The starting design was a 73-residue minibinder modelled against shikimate kinase from Gudongella. An extended segment near its N-terminus ran along the edge of a target strand, while its first and third helices rested on a neighboring target helix. All structures and effects described here came from computational prediction, and none was confirmed by experiment.

Target sequence: MKNIVLIGMSGVGKSVKGRFLAKNMGWRFLDTDKMISDEMGMTIEEIFEKYGEPYFREKEKEILRAAMSGENTVISTGGGIILDPENVKLMKEQGIVFFLHGSIDSIASNIESSSIARPLLAGDGELRDRIERLYRSREALYYSSCHMAIHLDGMTRSEFSRKIKDSYRKLLTC

Starting binder sequence: QPVKLDFPSDEDFEERFEAMLEYERAELRARGLIDEDSTEEEALEAAEKVFPEVARLLRQLRAKREEIRARRQ

A model of the two together, with the target as the first chain:
């Protein structure tokens, strides 16, 4: 069966929700950022610092191709996966793409509580404002790159899984 | 094909759509493709030439905004 692809900002919970969904479906779960970091033996932050963003984007493209090559897989992607139109084309050809979105406050809270530095959130000003600026720069790309957008606020993991499964079935027949 | 949307309210939709329009107009102005006096339609026409998938989305969202406005009358 066609893969399920999750796109959206870091901090929206793609990996947690994606892993739960995959388990519920009896499918594989892949996280493209984890695949990159495992292949290179480095954190995403270390890759950005040592090699820069253009290098990371090439690795991301290669990893996405590998992740999408199978079937019956839930794939959680990095927040910048949609920046390359070839990635979007591949995801839509080999999968059903869901944009997971939530409030800026929710995203900021999750990033702060994780204590994980995000290389693309560097800069001046409050972290919440930096997250908002990044999201606004990508918002139209997320919506234009998916088959369906899902608002996560107020949704349990079980409700999320049921919504995705029902929507996936309908989108396959379209 | 239209994106299937799941906004929590008409107000949330309108806020997000306005933010997307403001961002895209700023990008188009920075490229010299529109100016401060350009209409929304002129901005969408310019976006079509540079960001065709984004422009398609923005036209879909504009149609939803007009539907919402019609209901309020």
């Amino acid at each position: 069966m066609k893969n399920i692809v999750l796109i959206g900002m870091s901090g929206v919970g793609k990996s947690v929700k994606g892993r739960f969904l995959a388990k519920n479906m009896g499918w594989r779960f892949l996280d493209t950022d984890k695949m990159i970091s495992d292949e290179m033996g480095m954190t995403i932050e270390e890759i950005f610092e040592k090699y820069g963003e253009p290098y990371f984007r090439e690795k991301e493209k290669e990893i996405l191709r590998a992740a999408m090559s199978g079937e019956n897989t839930v794939i959680s992607t990095g927040g910048g996966i949609i920046l390359d139109p070839e990635n979007v084309k591949l995801m839509k050809e080999q999968g059903i793409v869901f944009f997971l979105h939530g409030s800026i406050d929710s995203i900021a809270s999750n990033i702060e509580s994780s204590s994980i530095a995000r290389p693309l959130l560097a800069g001046d000003g409050e972290l919440r404002d930096r997250i908002e600026r990044l999201y606004r720069s990508r918002e139209a790309l997320y919506y234009s790159s998916c088959h369906m957008a899902i608002h996560l606020d107020g949704m349990t993991r079980s409700e999320f899984s049921r919504k995705i499964k029902d929507s996936y079935r309908k989108l396959l027949t379209c | 094909q239209p994106v299937k949307l799941d906004f929590p309210s008409d107000e949330d939709f309108e806020e997000r759509f306005e933010a997307m329009l403001e961002y895209e107009r700023a990008e188009l102005r920075a490229r010299g493709l529109i100016d401060e006096d350009s209409t929304e339609e002129e901005a969408l026409e310019a976006a079509e030439k540079v960001f065709p998938e984004v422009a398609r989305l923005l036209r879909q969202l504009r149609a939803k905004r007009e539907e919402i406005r019609a209901r309020r009358q």

In the extended segment, the binder's Lys4 formed backbone hydrogen bonds with the target's His147 and Ala149, and its Leu5 and Phe7 lay against the target's Tyr143. From the helices, binder residues Met20, Val54 and Leu57 gathered around the target's Ala140, and binder Arg16 formed a salt bridge with target Glu139. Each mutant was made from, and compared with, the best design so far, called the template.

The first mutant changed binder valine 3 to phenylalanine. The valine, in the extended segment, only grazed the target's Tyr143, Cys146, His147 and Ala149. The modelled interaction became much weaker. The mutant could not be placed reliably on the target, so its contacts were unknown, but an aromatic ring may have been too bulky so close to the paired backbones.

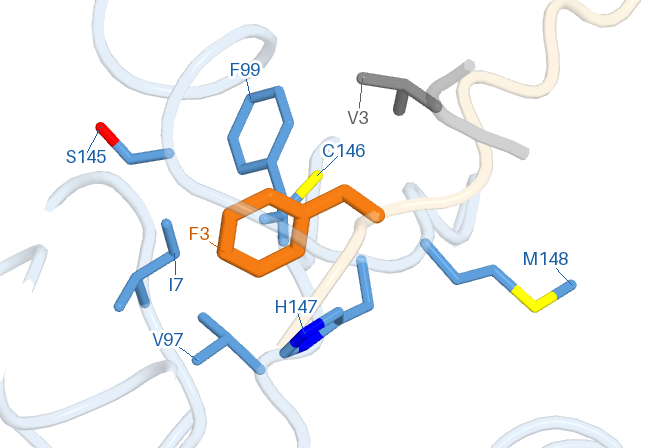
Valine 3 to phenylalanine, laid onto the template's pose near target Phe99, Cys146, His147 and Met148, with the old side chain gray, the new one orange and target residues blue. These views use one predicted model apiece and draw its polar contacts as dashes; the description keeps to bonds found in a majority of the models.

The next replacement, aspartate 6 to glutamate, involved a binder loop residue that formed a salt bridge with the target's Lys163. This mutant was a poorer predicted binder, and its position on the target was uncertain. Glutamate kept the negative charge but added a methylene group, which suggested that side-chain length mattered here and charge alone was not enough.

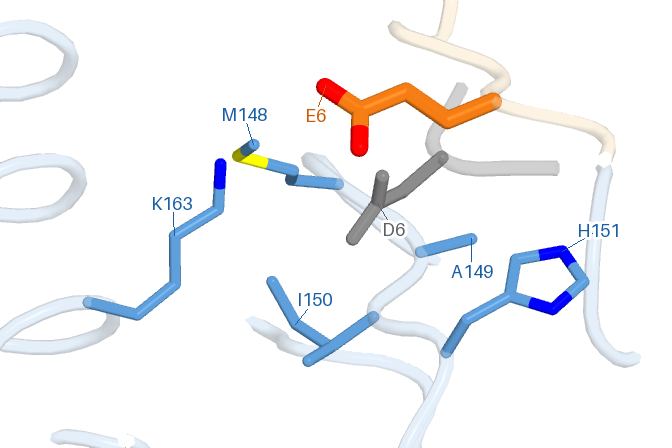
Aspartate 6 to glutamate, with target Ile150, His151 and Lys163.

In the binder's first helix, tyrosine 23 was changed to threonine. The tyrosine had rested against Arg136 and Ser137 of the target helix. The replacement was predicted to be very harmful, and no dependable binding arrangement emerged. Threonine carries a hydroxyl close to the backbone, and a polar group there may have been poorly suited to the interface.

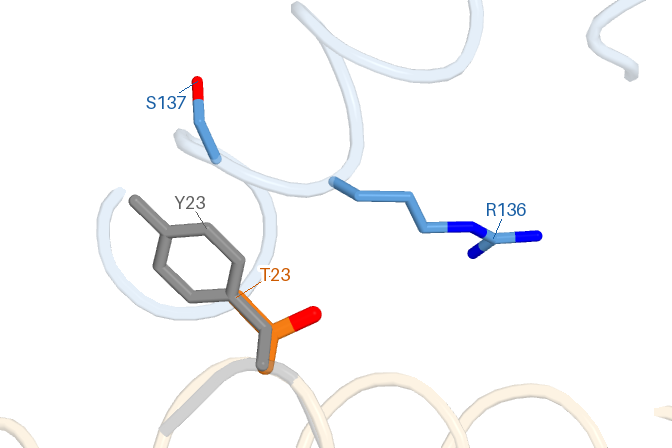
Tyrosine 23 to threonine, laid onto the template's pose beside target Arg136 and Ser137.

Binder leucine 5, which lay against the target's Tyr143, was then changed to serine. The modelled interaction weakened sharply, leaving the binder without a well-defined placement. Leucine offers a broad nonpolar surface to an aromatic ring, and the small, polar serine probably could not replace that cover.

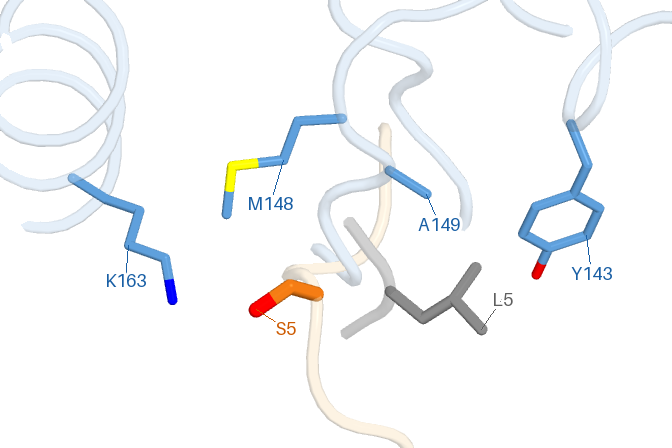
Leucine 5 to serine, laid onto the template's pose near target Tyr143, Met148 and Ala149.

Another mutant changed binder tyrosine 23 to glutamate, again at the helical position that met the target's Arg136 and Ser137. It was a far poorer predicted binder, with no trustworthy pose. A carboxylate might in principle pair with the arginine, but partly burying a charge costs favorable interactions with water. As with threonine, polarity was a plausible cause.

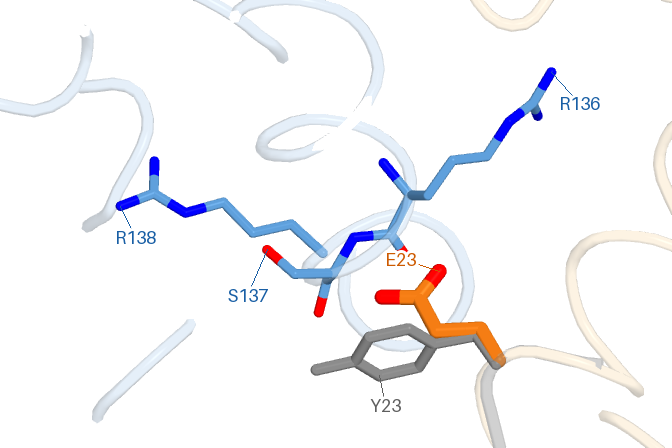
Tyrosine 23 to glutamate, laid onto the template's pose near target Arg136, Ser137 and Arg138.

Proline 8 to asparagine altered the binder loop leading into the first helix, where the proline sat against the target's His151. The prediction marked this replacement as very harmful and left the docking unresolved. Proline both restricts the backbone and presents a nonpolar ring, and losing either property could have unsettled the segment.

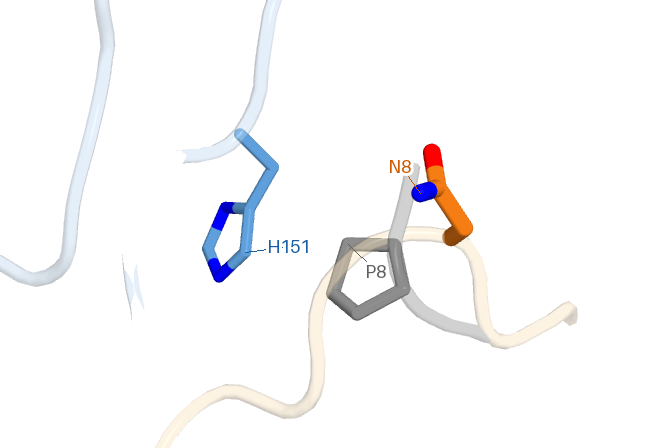
Proline 8 to asparagine, laid onto the template's pose beside target His151.

The same contact with the target's His151 was at issue when binder proline 8 was changed to threonine. The modelled interaction again became much weaker, and no reliable complex was obtained. Threonine's branched side chain apparently substituted for the ring no better than asparagine did, although the mutants could not separate the roles of stiffness and packing.

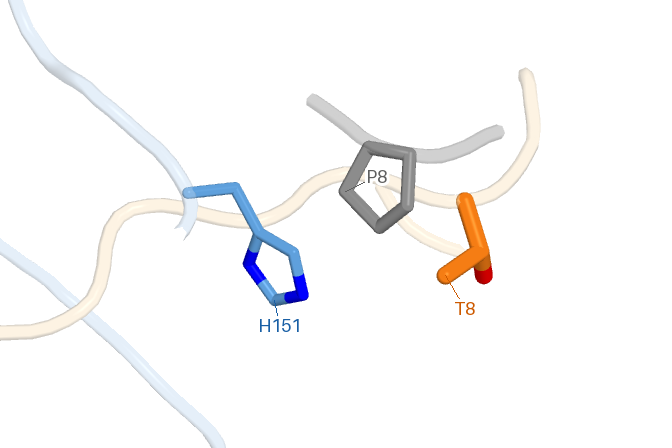
Proline 8 to threonine, laid onto the template's pose beside target His151.

Binder valine 3 to alanine shortened the side chain that brushed the target's Tyr143, Cys146, His147 and Ala149. The result was a poorer predicted binder of uncertain placement, though the loss was smaller than with phenylalanine. Since both a larger and a smaller residue fell short, valine probably suited the available space. Its branching near the backbone also tends to favor an extended chain.

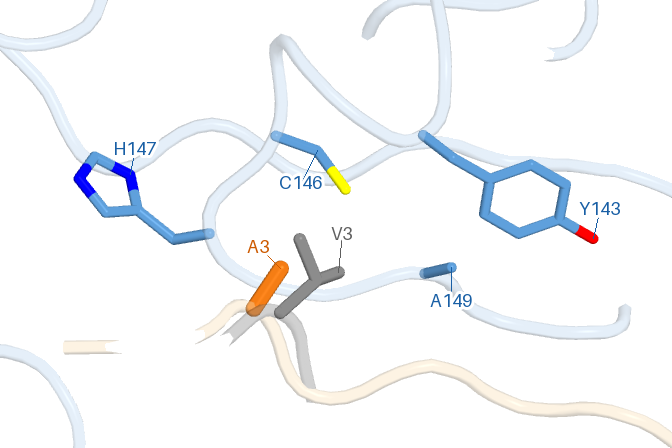
Valine 3 to alanine, with target Tyr143, Cys146, His147 and Ala149.

Binder aspartate 6 to lysine reversed the charge of the residue paired with the target's Lys163. This was predicted to be very harmful, and the mutant found no convincing position on the target. Lysine, like glutamate, was longer than the original residue, and repulsion from Lys163 may have accounted for its greater cost.

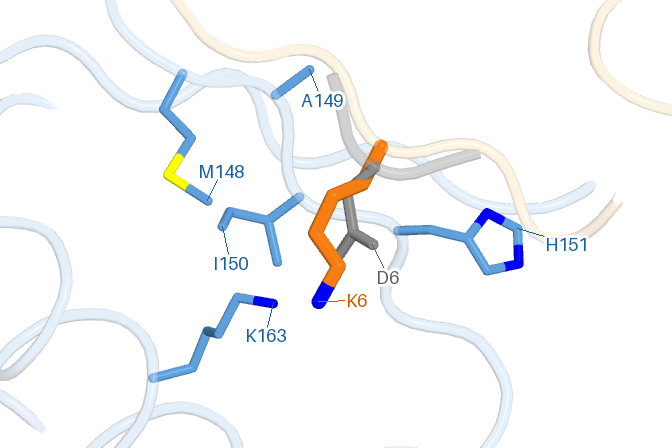
Aspartate 6 to lysine, laid onto the template's pose near target Ile150, His151 and Lys163.

Binder lysine 4 was next changed to isoleucine. Besides its backbone hydrogen bonds to the target's His147 and Ala149, the lysine had leaned on target Met148 and Leu171. The modelled interaction became much stronger, and this mutant became the template. Isoleucine kept the same hydrogen bonds and packing partners. Nearby, binder Asp6 gave up its salt bridge with Lys163, settled against the target's Ile150 and His151, and formed a hydrogen bond to the His151 backbone, so that salt bridge was evidently dispensable. Isoleucine probably matched the nonpolar Met148 and Leu171 better than a charged side chain, and its preference for strand conformations may have steadied the backbone pairing.

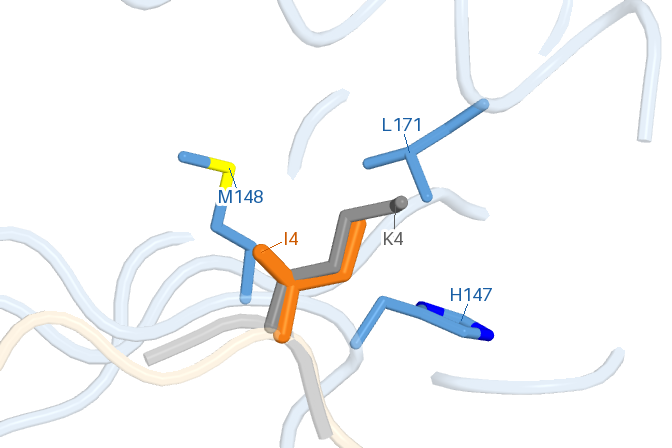
Lysine 4 to isoleucine, with target His147, Met148 and Leu171.

On the template carrying Ile4, aspartate 37 was changed to glycine. This binder loop residue made no lasting contact with the target. The mutant was a better predicted binder and became the new template. Gly37 also stayed clear of the target, although binder Asp6 gained a contact with target His101. The contacts did not readily explain the gain. Glycine can adopt backbone angles that are difficult for other residues and may have eased the loop.

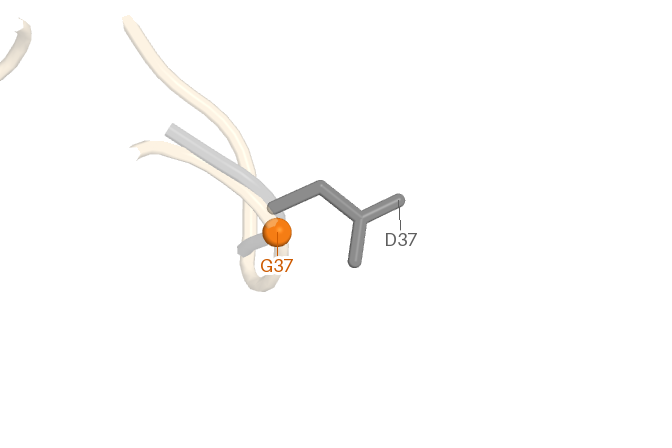
Aspartate 37 to glycine, with no target residue close enough to be drawn.

With Ile4 and Gly37 in place, binder tyrosine 23 was changed to valine. The tyrosine still lay against the target's Arg136 and Ser137. The replacement was predicted to be helpful and was carried into the template. Valine made only slight contact with those residues, so the aromatic ring was not required in this design. It has nearly the shape of threonine but lacks the hydroxyl, consistent with a preference for nonpolar character here. However, threonine and glutamate had been tested on the starting design, so the different template could also have contributed to the contrast.

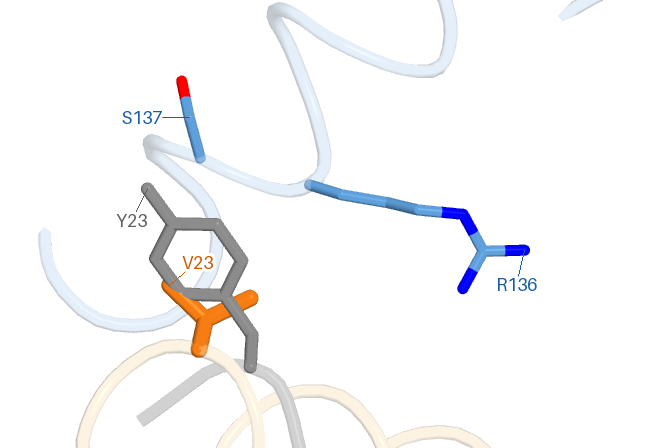
Tyrosine 23 to valine, with target Arg136 and Ser137.

Aspartate 12 to phenylalanine changed a residue in the binder's first helix that had no persistent partner on the target. The modelled interaction grew much weaker, and the template was kept. The new ring did pack against the target's His101 and His151, showing that added contact need not improve a design. It may have disturbed the neighboring loop, which had reached the same histidines through Asp6. Alternatively, the aspartate's negative charge may have been stabilizing the start of the helix.

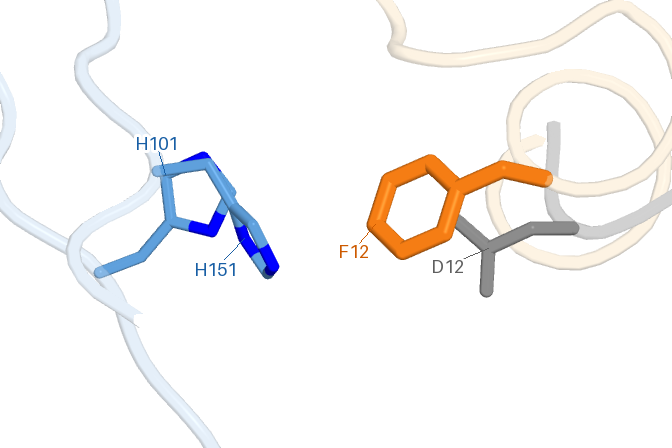
Aspartate 12 to phenylalanine, with target His101 and His151.

Binder isoleucine 4 was then changed to threonine. In the current template, the isoleucine packed against the target's Met148 while its backbone paired with His147 and Ala149. This mutant was a much poorer predicted binder and was set aside. Threonine retained all of those contacts, so the list of partners did not explain the loss. Both residues favor strands, which pointed to the larger nonpolar surface of isoleucine as its likely advantage, in agreement with its gain over lysine.

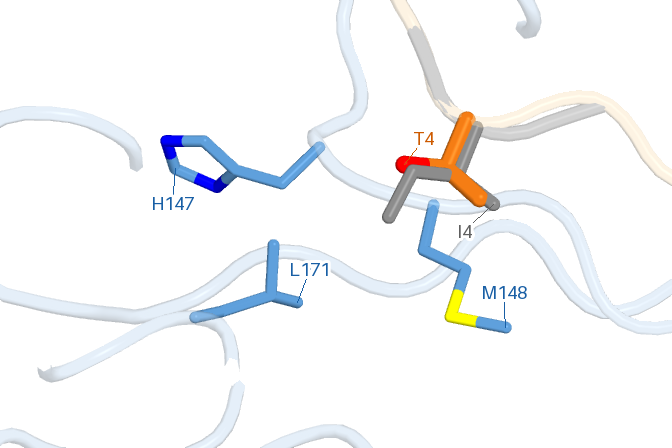
Isoleucine 4 to threonine, with target His147, Met148 and Leu171.

Glutamate 24 to glutamine removed a charge from the binder's first helix, at a position that just skimmed the target's Ala140. The replacement was predicted to be harmless but offered no clear benefit, and the template was unchanged. Glutamine made no consistent contact with the target, suggesting that this charge at the edge of the interface contributed little.

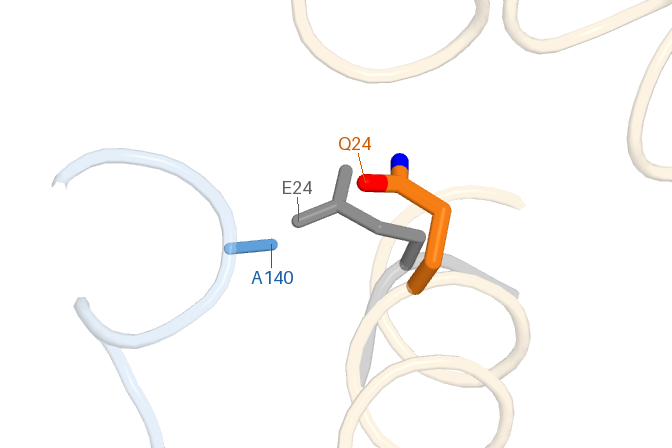
Glutamate 24 to glutamine, with target Ala140.

The best design overall combined lysine 4 to isoleucine, tyrosine 23 to valine and aspartate 37 to glycine. It was a far better predicted binder than the starting design, and its interface was modelled with confidence.

Final binder sequence: QPVILDFPSDEDFEERFEAMLEVERAELRARGLIDEGSTEEEALEAAEKVFPEVARLLRQLRAKREEIRARRQ

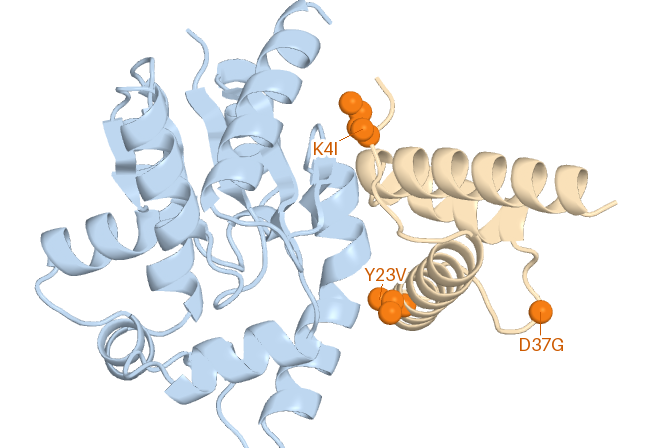
The final complex, with the target pale blue, the binder pale orange and the side chains that differ from the start shown as orange spheres.

For this target, the predictions favored a binder that paired its backbone with His147 and Ala149 and covered the adjacent helix with nonpolar side chains. On the binder, position 4 was best served by a hydrophobic, branched residue against target Met148, while Leu5 and Phe7 covered target Tyr143. Binder Met20, Val54 and Leu57 packed around target Ala140, and Arg16 paired with target Glu139, although these positions and Phe7 were never varied. The predictions also favored keeping Val3, Asp6 and Pro8, with a small nonpolar residue at position 23 and glycine in the loop at position 37. They argued against polar side chains at positions 4, 5 and 8, threonine or glutamate at 23, longer charged residues at 6, alanine at 3, and a bulky phenylalanine at either 3 or 12.